# Minibinder design against Peptidase S28

Target, Peptidase S28: MIDIDPKRTALVLIDLQYGIMRLPTQPYPTADVLARAKDVAANFRAHNAPVVLVHVGWFKDFADAPKGHADAPSRYGSLPEDWQQLDTDLVHDGDIIVLKHQWGAFTGTDLDVQLRRRGIDHIVIGGIITNMGVESTVRHGWEIGYNMTVVEDLCSGLETELHNMAMQKILPKISRVVPCADLNFAL

Starting minibinder: SLEEMRVIAQTLFAKYGLTVDEVIRVFENYLADVKEAHKTAGGEEAERLAQKIRDIQTMLAQLRRMQ

Computed backbone of the complex, before any changes:
């Protein structure tokens, strides 16, 4: 069980956007993650806790994408016009919208400013992909002093084995890892 | 649809940096899952899944030509 103080806790949801919601994810289908995310977000809003919706995107020429050498570099090409768009039923007035240009949600964004100025020191996080954008954001948030809570059944990825490795071997060292059902608002 | 399959492949290449072989593996796993669901589906759902199987198979054929 995780007791949530709504005055100090924010929900951060990674990349629940049209381009990514099409992926055949494991262990959870993106539709299940999205449905759970809508429920959790509604509960945060009902308790006046901030909801942050993160999405990823680039200029059409990808000038703002990472350029460091890699053995398996991205192959940038044409993406549908709505690829970067957040799910319209997920987004509500008052939500904090963050656009990132890489895996981690803190780098080059105002995420930290948005959270710190609201007195937030605890992040409850989910989204897609578990071992990429989610894990990168958890690692960064932990290193800069946030308490991190990862919601296991709000995350999914490309392979169940990679999701399980992150959830069982990596993330417990730097966060609490819990199901949606363990989130408890302390009133 | 085949257009949805193309968007999936584009996303895997662009956002997640998968190789052609890795993208093929994603679609092979997807195909297996849809085939399993198709075994117990009926009516309109069975027809939709049958079409999805064909679309995934077409996308796999295109991806294998890139190898």
């Amino acid at each position: 069980m995780i007791d949530i103080d709504p005055k100090r806790t924010a929900l951060v949801l990674i990349d629940l956007q049209y381009g990514i919601m099409r992926l055949p994810t494991q262990p959870y289908p993106t539709a299940d993650v999205l449905a759970r995310a809508k429920d959790v977000a509604a509960n945060f809003r009902a308790h006046n806790a901030p909801v942050v919706l993160v999405h990823v995107g680039w200029f059409k020429d990808f000038a703002d994408a990472p350029k460091g050498h890699a053995d398996a570099p991205s192959r940038y090409g044409s993406l549908p016009e709505d690829w970067q768009q957040l799910d319209t039923d997920l987004v509500h007035d008052g939500d904090i919208i963050v656009l990132k240009h890489q895996w981690g949600a803190f780098t080059g964004t105002d995420l930290d400013v948005q959270l710190r100025r609201r007195g937030i020191d605890h992040i409850v996080i989910g989204g897609i992909i578990t071992n990429m954008g989610v894990e990168s954001t958890v690692r960064h948030g932990w290193e800069i002093g946030y308490n991190m809570t990862v919601v296991e059944d709000l995350c999914s990825g490309l392979e169940t084995e990679l999701h399980n490795m992150a959830m069982q071997k990596i993330l417990p060292k730097i966060s609490r890892v819990v199901p949606c059902a363990d989130l408890n608002f302390a009133l | 649809s085949l257009e949805e399959m193309r968007v999936i492949a584009q996303t895997l290449f662009a956002k997640y940096g998968l190789t052609v072989d890795e993208v093929i593996r994603v679609f092979e796993n997807y195909l297996a899952d849809v085939k399993e669901a198709h075994k117990t589906a009926g009516g309109e759902e069975a027809e939709r899944l049958a079409q999805k199987i064909r679309d995934i198979q077409t996308m796999l054929a295109q991806l294998r030509r890139m190898q």

All structures and binding effects here are computed predictions, and none has been measured.

## Helix 1 and its neighbours

The first mutant carries Ile8→Glu in the binder's helix 1, where the isoleucine rests against target Arg22 and Pro24. For this mutant, the interface is predicted to bind far worse. Glu8 touches target Arg22 and Leu23, and binder Gln10 gains a hydrogen bond to the backbone of target Arg75. The Pro24 contact goes and no salt bridge forms, so the swap probably gives up nonpolar packing for an unpaired charge. The starting design remains the template, the best design so far on which each mutant is built.

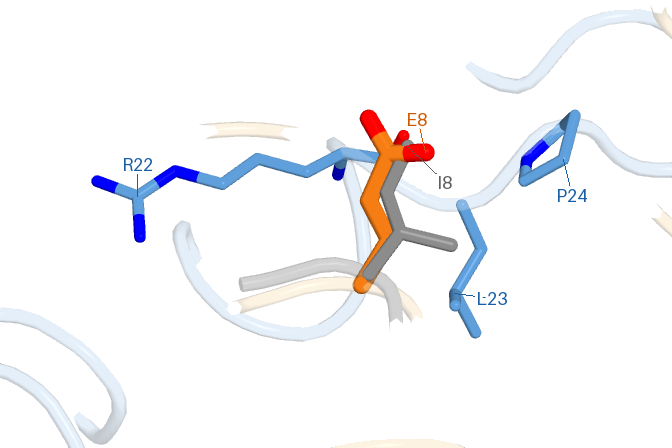
Ile8→Glu, with the old side chain in gray, the new one in orange and target Arg22, Leu23 and Pro24 in blue. The close-ups each come from a single predicted structure, whose polar contacts are dashed; the description keeps to bonds found in a majority of the models.

Lys15→Arg replaces a lysine that lies against target Val56, Trp58 and Trp83, near the like charge of target Lys100. All told, the mutant is predicted to bind much more weakly. It cannot be placed reliably on the target, so contacts offer no explanation.

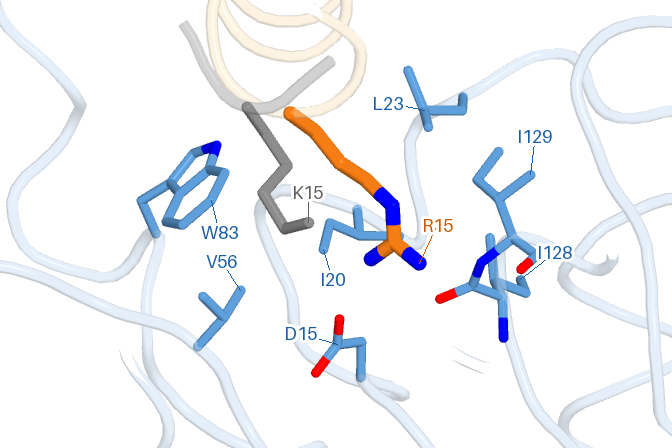
Lys15→Arg laid onto the template's pose, near target Asp15, Val56 and Trp83.

Val7→Trp, Ile8→Arg and Gly17→Leu come together. Binder Val7 contacts target Pro80, Ile8 meets Arg22 and Pro24, and the loop's Gly17 grazes target Ala72 to Ser74. Built from the template, this mutant is by far the weaker predicted binder. Trp7 adds target Leu79, Arg8 hydrogen-bonds to the Arg22 backbone but leaves Pro24, and Leu17 stays marginal. Binder Phe13 and Ala14 lose their backbone hydrogen bonds to target Arg75 and Ser74, which may outweigh gains such as a salt bridge from binder Arg25 to target Glu159.

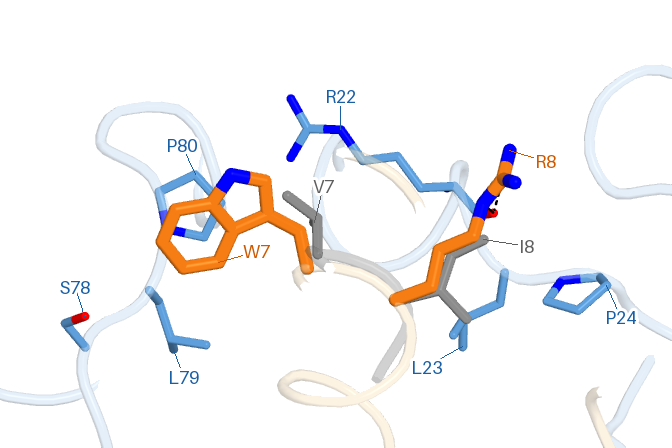
Ile8→Arg and Val7→Trp near target Arg22, Pro24, Leu79 and Pro80.

Val7→Ala, Ile8→Leu and Tyr30→Trp alter the same helix 1 pair and a helix 2 tyrosine that leans on target Pro24. In this mutant, the binder's modelled hold is weaker. All three positions keep their partners, and Leu8 picks up target Leu23 as binder Thr11 loses it. The packing may be less snug, but no single swap can be blamed.

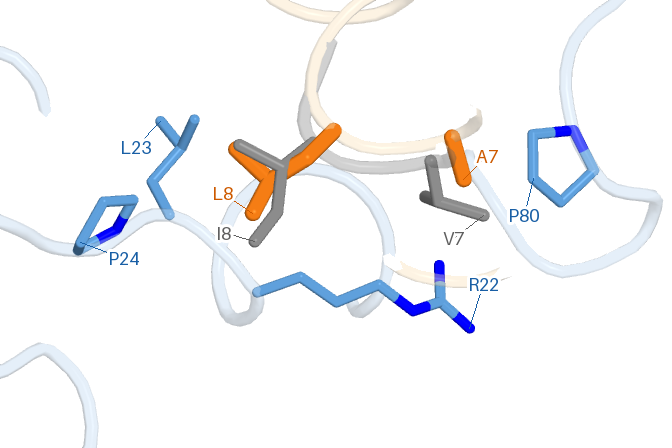
Ile8→Leu and Val7→Ala near target Arg22, Leu23, Pro24 and Pro80.

The binder is changed by Ala14→Leu, Val26→Phe and Tyr30→Phe. Ala14 touches target Tyr76 and has a backbone hydrogen bond to Ser74, while Val26 skims the target's Pro24 beside Tyr30. What follows is a predicted impairment of binding. Leu14 adds target Trp58, Phe62 and Leu79, Phe26 meets target Pro24 and Leu158, and Phe30 keeps Pro24. These broader contacts do not account for the loss.

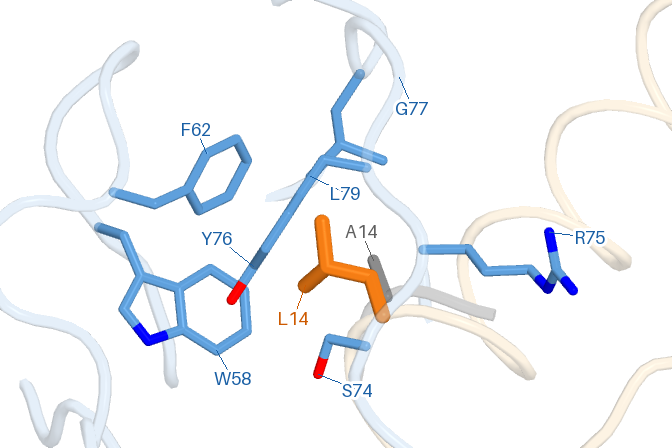
Ala14→Leu among target Trp58, Phe62, Tyr76 and Leu79.

The next mutant combines Phe13→Ile, Lys15→Arg and Asp33→Glu. Phe13 lies along target Arg75, their backbones hydrogen-bonded; Lys15 sits by target Val56, Trp58 and Trp83; and Asp33 in helix 2 brushes target Gln26. The interface is predicted to bind about the same, and the template stays. Ile13 preserves the Arg75 contacts, Glu33 hydrogen-bonds to Gln26, and Arg15 forms a salt bridge with target Asp15 while still near target Lys100. Arginine alone fares much worse here, so its effect seems to depend on the accompanying swaps.

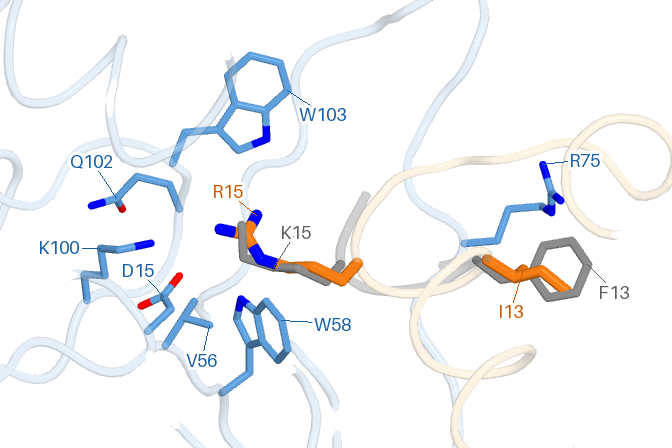
Lys15→Arg and Phe13→Ile near target Asp15, Trp58, Arg75 and Lys100.

Thr11→Ser removes a methyl group from a residue that contacts target Leu23 and Trp83 and hydrogen-bonds to the latter. Overall, the mutant is expected to bind more weakly. Ser11 keeps its interactions with Trp83 but no longer reaches Leu23, suggesting that the methyl supplies useful nonpolar contact.

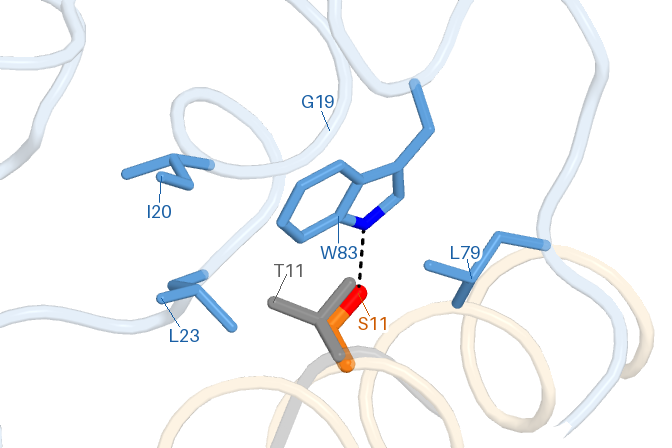
Thr11→Ser near target Ile20, Leu23 and Trp83.

Ile8→Leu, Gln10→Tyr and Met66→Phe span helices 1 and 3. Ile8 sits against target Arg22 and Pro24, whereas Gln10 only skirts target Ser78 to Pro80 and Met66 hardly reaches target Arg75. Compared with the template, this is a much weaker binder in the prediction. No dependable bound arrangement emerges, leaving the cause open.

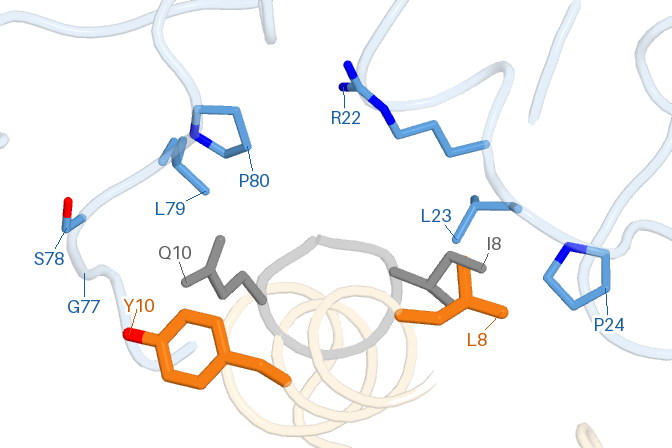
Ile8→Leu and Gln10→Tyr near target Arg22, Pro24, Ser78 and Pro80.

Ala14→Trp puts a large ring in place of the methyl beside target Tyr76 and Ser74. The binder's computed hold on the target is weaker. Trp14 spreads over target Arg75, Tyr76, Gly77 and Leu79 and takes over the backbone bond to Arg75, while binder Phe13 loses its contacts with that residue. As with leucine here, more contact brings no benefit; the bulk may shift how the helix end sits.

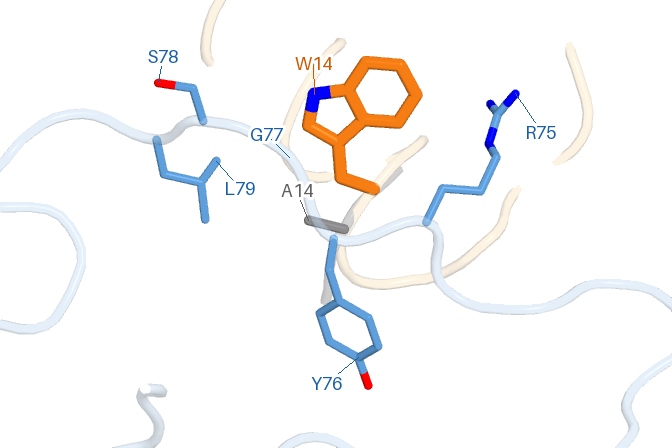
Ala14→Trp beside target Arg75 to Leu79.

## The rim around target Arg75 and Arg22

The binder is changed by Met66→Glu, at a helix 3 position in only glancing contact with target Arg75. The predicted result is enhanced binding. Glu66 forms a salt bridge with Arg75, and a carboxylate probably suits this positive neighbour better than a nonpolar methionine does. This mutant becomes the template.

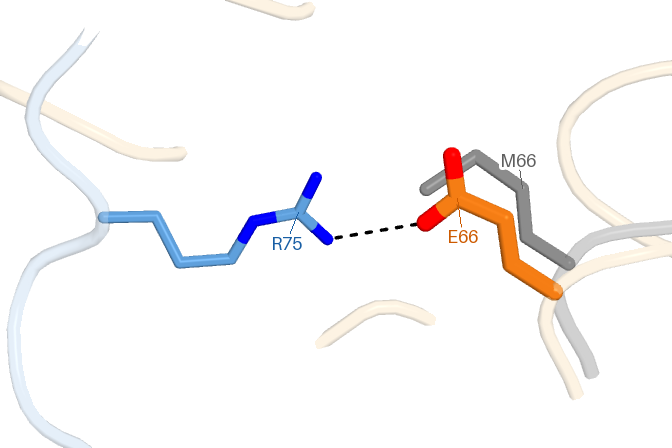
Met66→Glu beside target Arg75.

Ile8→Arg, Phe13→Glu and Leu18→Phe replace three nonpolar residues. Ile8 contacts target Arg22 and Pro24, Phe13 contacts target Arg75, and Leu18 in the loop contacts target Leu158. For this mutant, the modelled interface binds far worse. Its position on the target is too uncertain to assign contacts, though charging two nonpolar contact sites is a plausible cost.

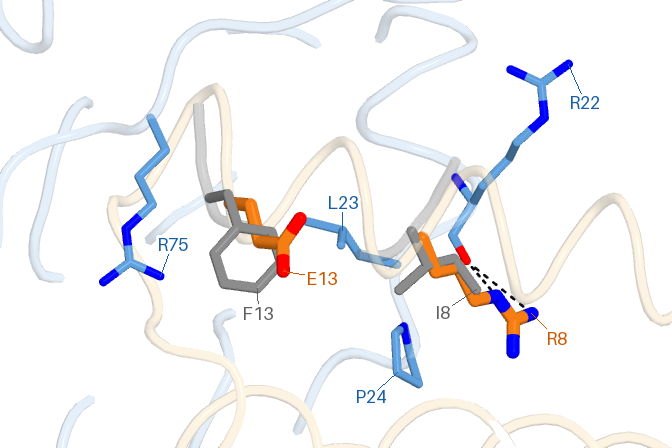
Ile8→Arg and Phe13→Glu near target Arg22, Pro24 and Arg75.

Val7→Gln, Phe13→Asn and Thr19→Val follow. In this template Val7 touches target Arg22 and Pro80, Phe13 lies along Arg75, and the loop's Thr19 grazes target Ala72. All told, predicted binding is much weaker. Gln7 keeps only Pro80, Asn13 retains the Arg75 contacts, and Val19 has no lasting partner. Binder Ile8 also leaves Arg22, so looser packing around that target residue may contribute.

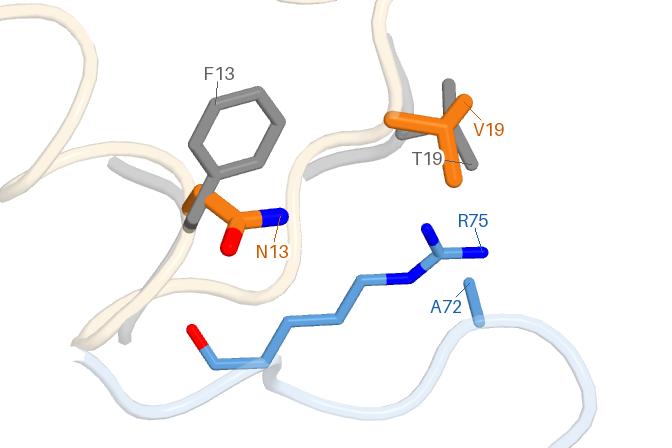
Phe13→Asn and Thr19→Val near target Ala72 and Arg75.

Glu4→Asp, Arg6→Glu and Asn29→Arg change peripheral residues. Glu4 lightly touches target Arg22, Arg6 has no consistent target contact, and Asn29 brushes target Gln26. Built from the template, the mutant is the stronger predicted binder. Asp4 forms a salt bridge with Arg22, and binder Ala14 gains a backbone-to-backbone hydrogen bond with target Arg75. Glu6 remains free and Arg29 marginal. The shorter acid may line up better with Arg22, but its share is not isolated. All three swaps enter the template.

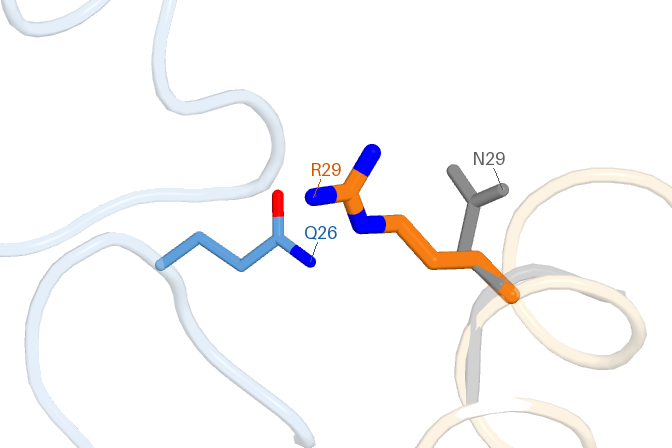
Asn29→Arg beside target Gln26.

Gln10→Glu, Phe13→Tyr and Arg29→Leu are made together. Gln10 now hydrogen-bonds to the backbone of target Ser78, Phe13 adjoins target Arg75, and Arg29 just reaches target Gln26. The binder's predicted hold is far weaker. Glu10 loses the hydrogen bond, plausibly because a carboxylate cannot donate one as an amide can. Tyr13 keeps the Arg75 contacts and Leu29 stays peripheral. The bridge from binder Asp4 to target Arg22 also disappears, which may add to the loss.

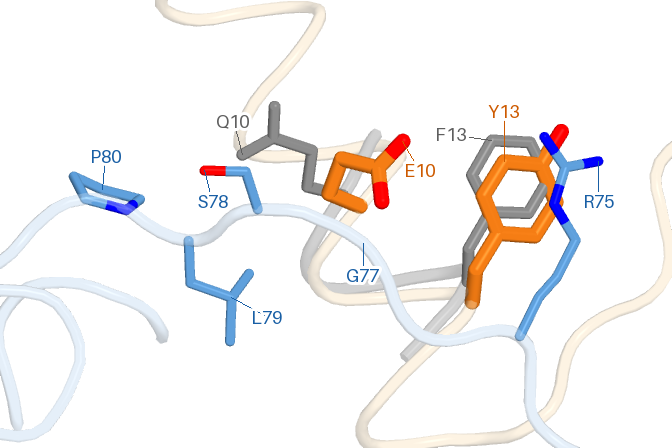
Phe13→Tyr and Gln10→Glu near target Arg75 and Gly77 to Pro80.

## The turn between helices 1 and 2

The binder is changed by Leu18→Ile, at the loop residue resting on target Leu158. What follows in the model is impaired binding. Ile18 scarcely meets Leu158, and binder Asp4 loses its bridge to target Arg22. Branching closer to the backbone probably makes isoleucine a poorer fit for this contact.

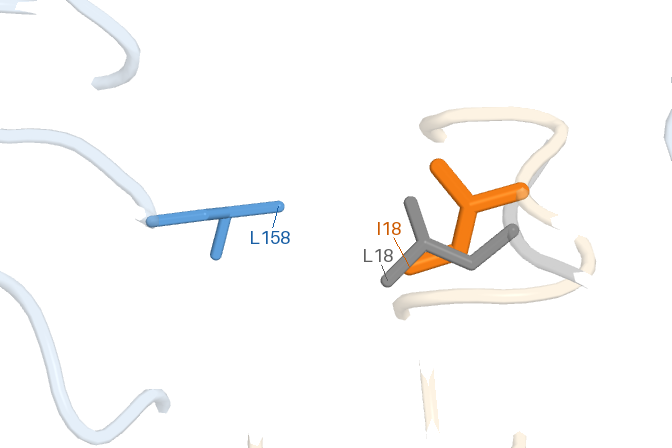
Leu18→Ile beside target Leu158.

Lys15→Gln neutralizes the side chain that lies against target Val56, Trp58 and Trp83, close to target Lys100. For this mutant, the interface is predicted to bind better. Gln15 keeps Val56 and Trp58, gives up Trp83 and gains a backbone hydrogen bond with target Trp103. Binder Thr11 and Ala14 add contacts with target Ile20 and Trp58, respectively. A neutral amide likely avoids repulsion from Lys100 and is easier to bury among nonpolar residues. The swap joins the template.

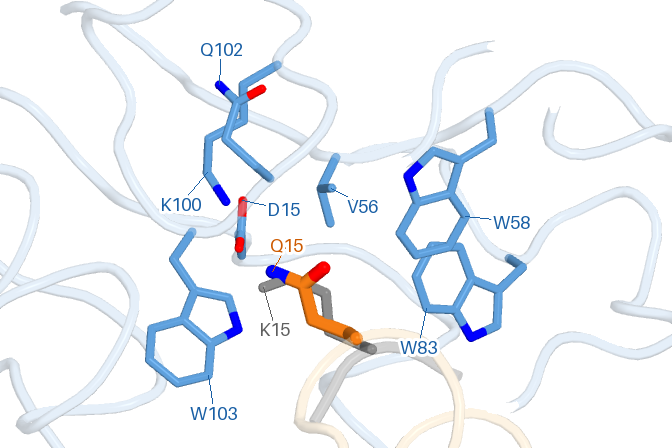
Lys15→Gln among target Val56, Trp58, Lys100 and Trp103.

Val20→Phe enlarges a helix 2 residue in faint contact with target Arg75. On balance, the mutant is expected to bind about the same. Phe20 settles against Arg75 while binder Glu66 loses its salt bridge there, so one interaction may simply replace the other. The swap is not kept.

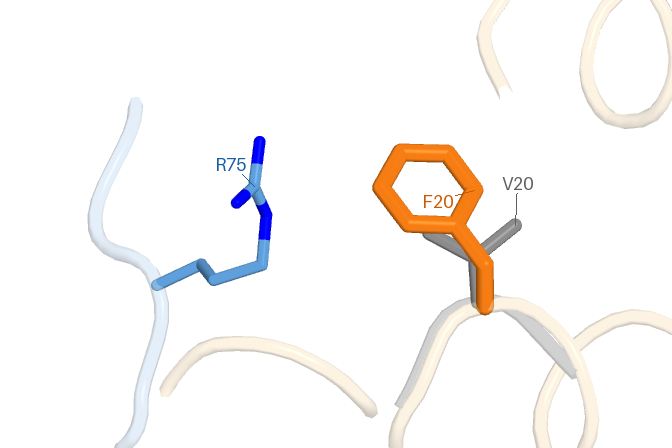
Val20→Phe beside target Arg75.

## The whole interface

The best design carries Glu4→Asp, Arg6→Glu, Lys15→Gln, Asn29→Arg and Met66→Glu. It is predicted to bind far better than the starting design, and its interface is modelled with confidence.

Final sequence: SLEDMEVIAQTLFAQYGLTVDEVIRVFERYLADVKEAHKTAGGEEAERLAQKIRDIQTMLAQLRREQ

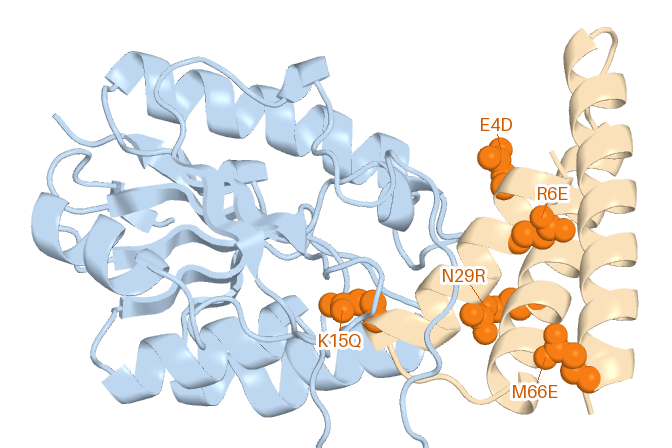
The final complex, with the target in pale blue, the binder in pale orange and side chains that differ from the start as orange spheres.

The predictions favor a binder whose helix 1 carries the interface with well-fitted nonpolar side chains. Val7 and Ile8 cover target Arg22, Leu23, Pro24 and Pro80. Thr11 offers both a hydroxyl for target Trp83 and a methyl for nonpolar contact. Phe13 and a small Ala14 hold backbone bonds to target Ser74 and Arg75, and leucine at loop position 18 reaches target Leu158. Binder Leu12 and Tyr16 also meet target Leu23, but neither is varied.

At binder position 15, the predictions prefer neutral, polar glutamine to a positive charge near target Lys100. At the rim they favor acids facing the target's arginines: Glu66 for Arg75 and, on less direct evidence, Asp4 for Arg22. Helix 2 lends support, with Tyr30 on target Pro24 and with Arg29 and Asp33 at target Gln26.

They argue against charge at binder position 8, bulk at 14, serine at 11 and isoleucine at 18. Every mutant that replaces Val7 or Ile8 is predicted to bind worse, although most carry other swaps too. Enlarging a side chain merely to touch more of the target brings no predicted gain in these mutants.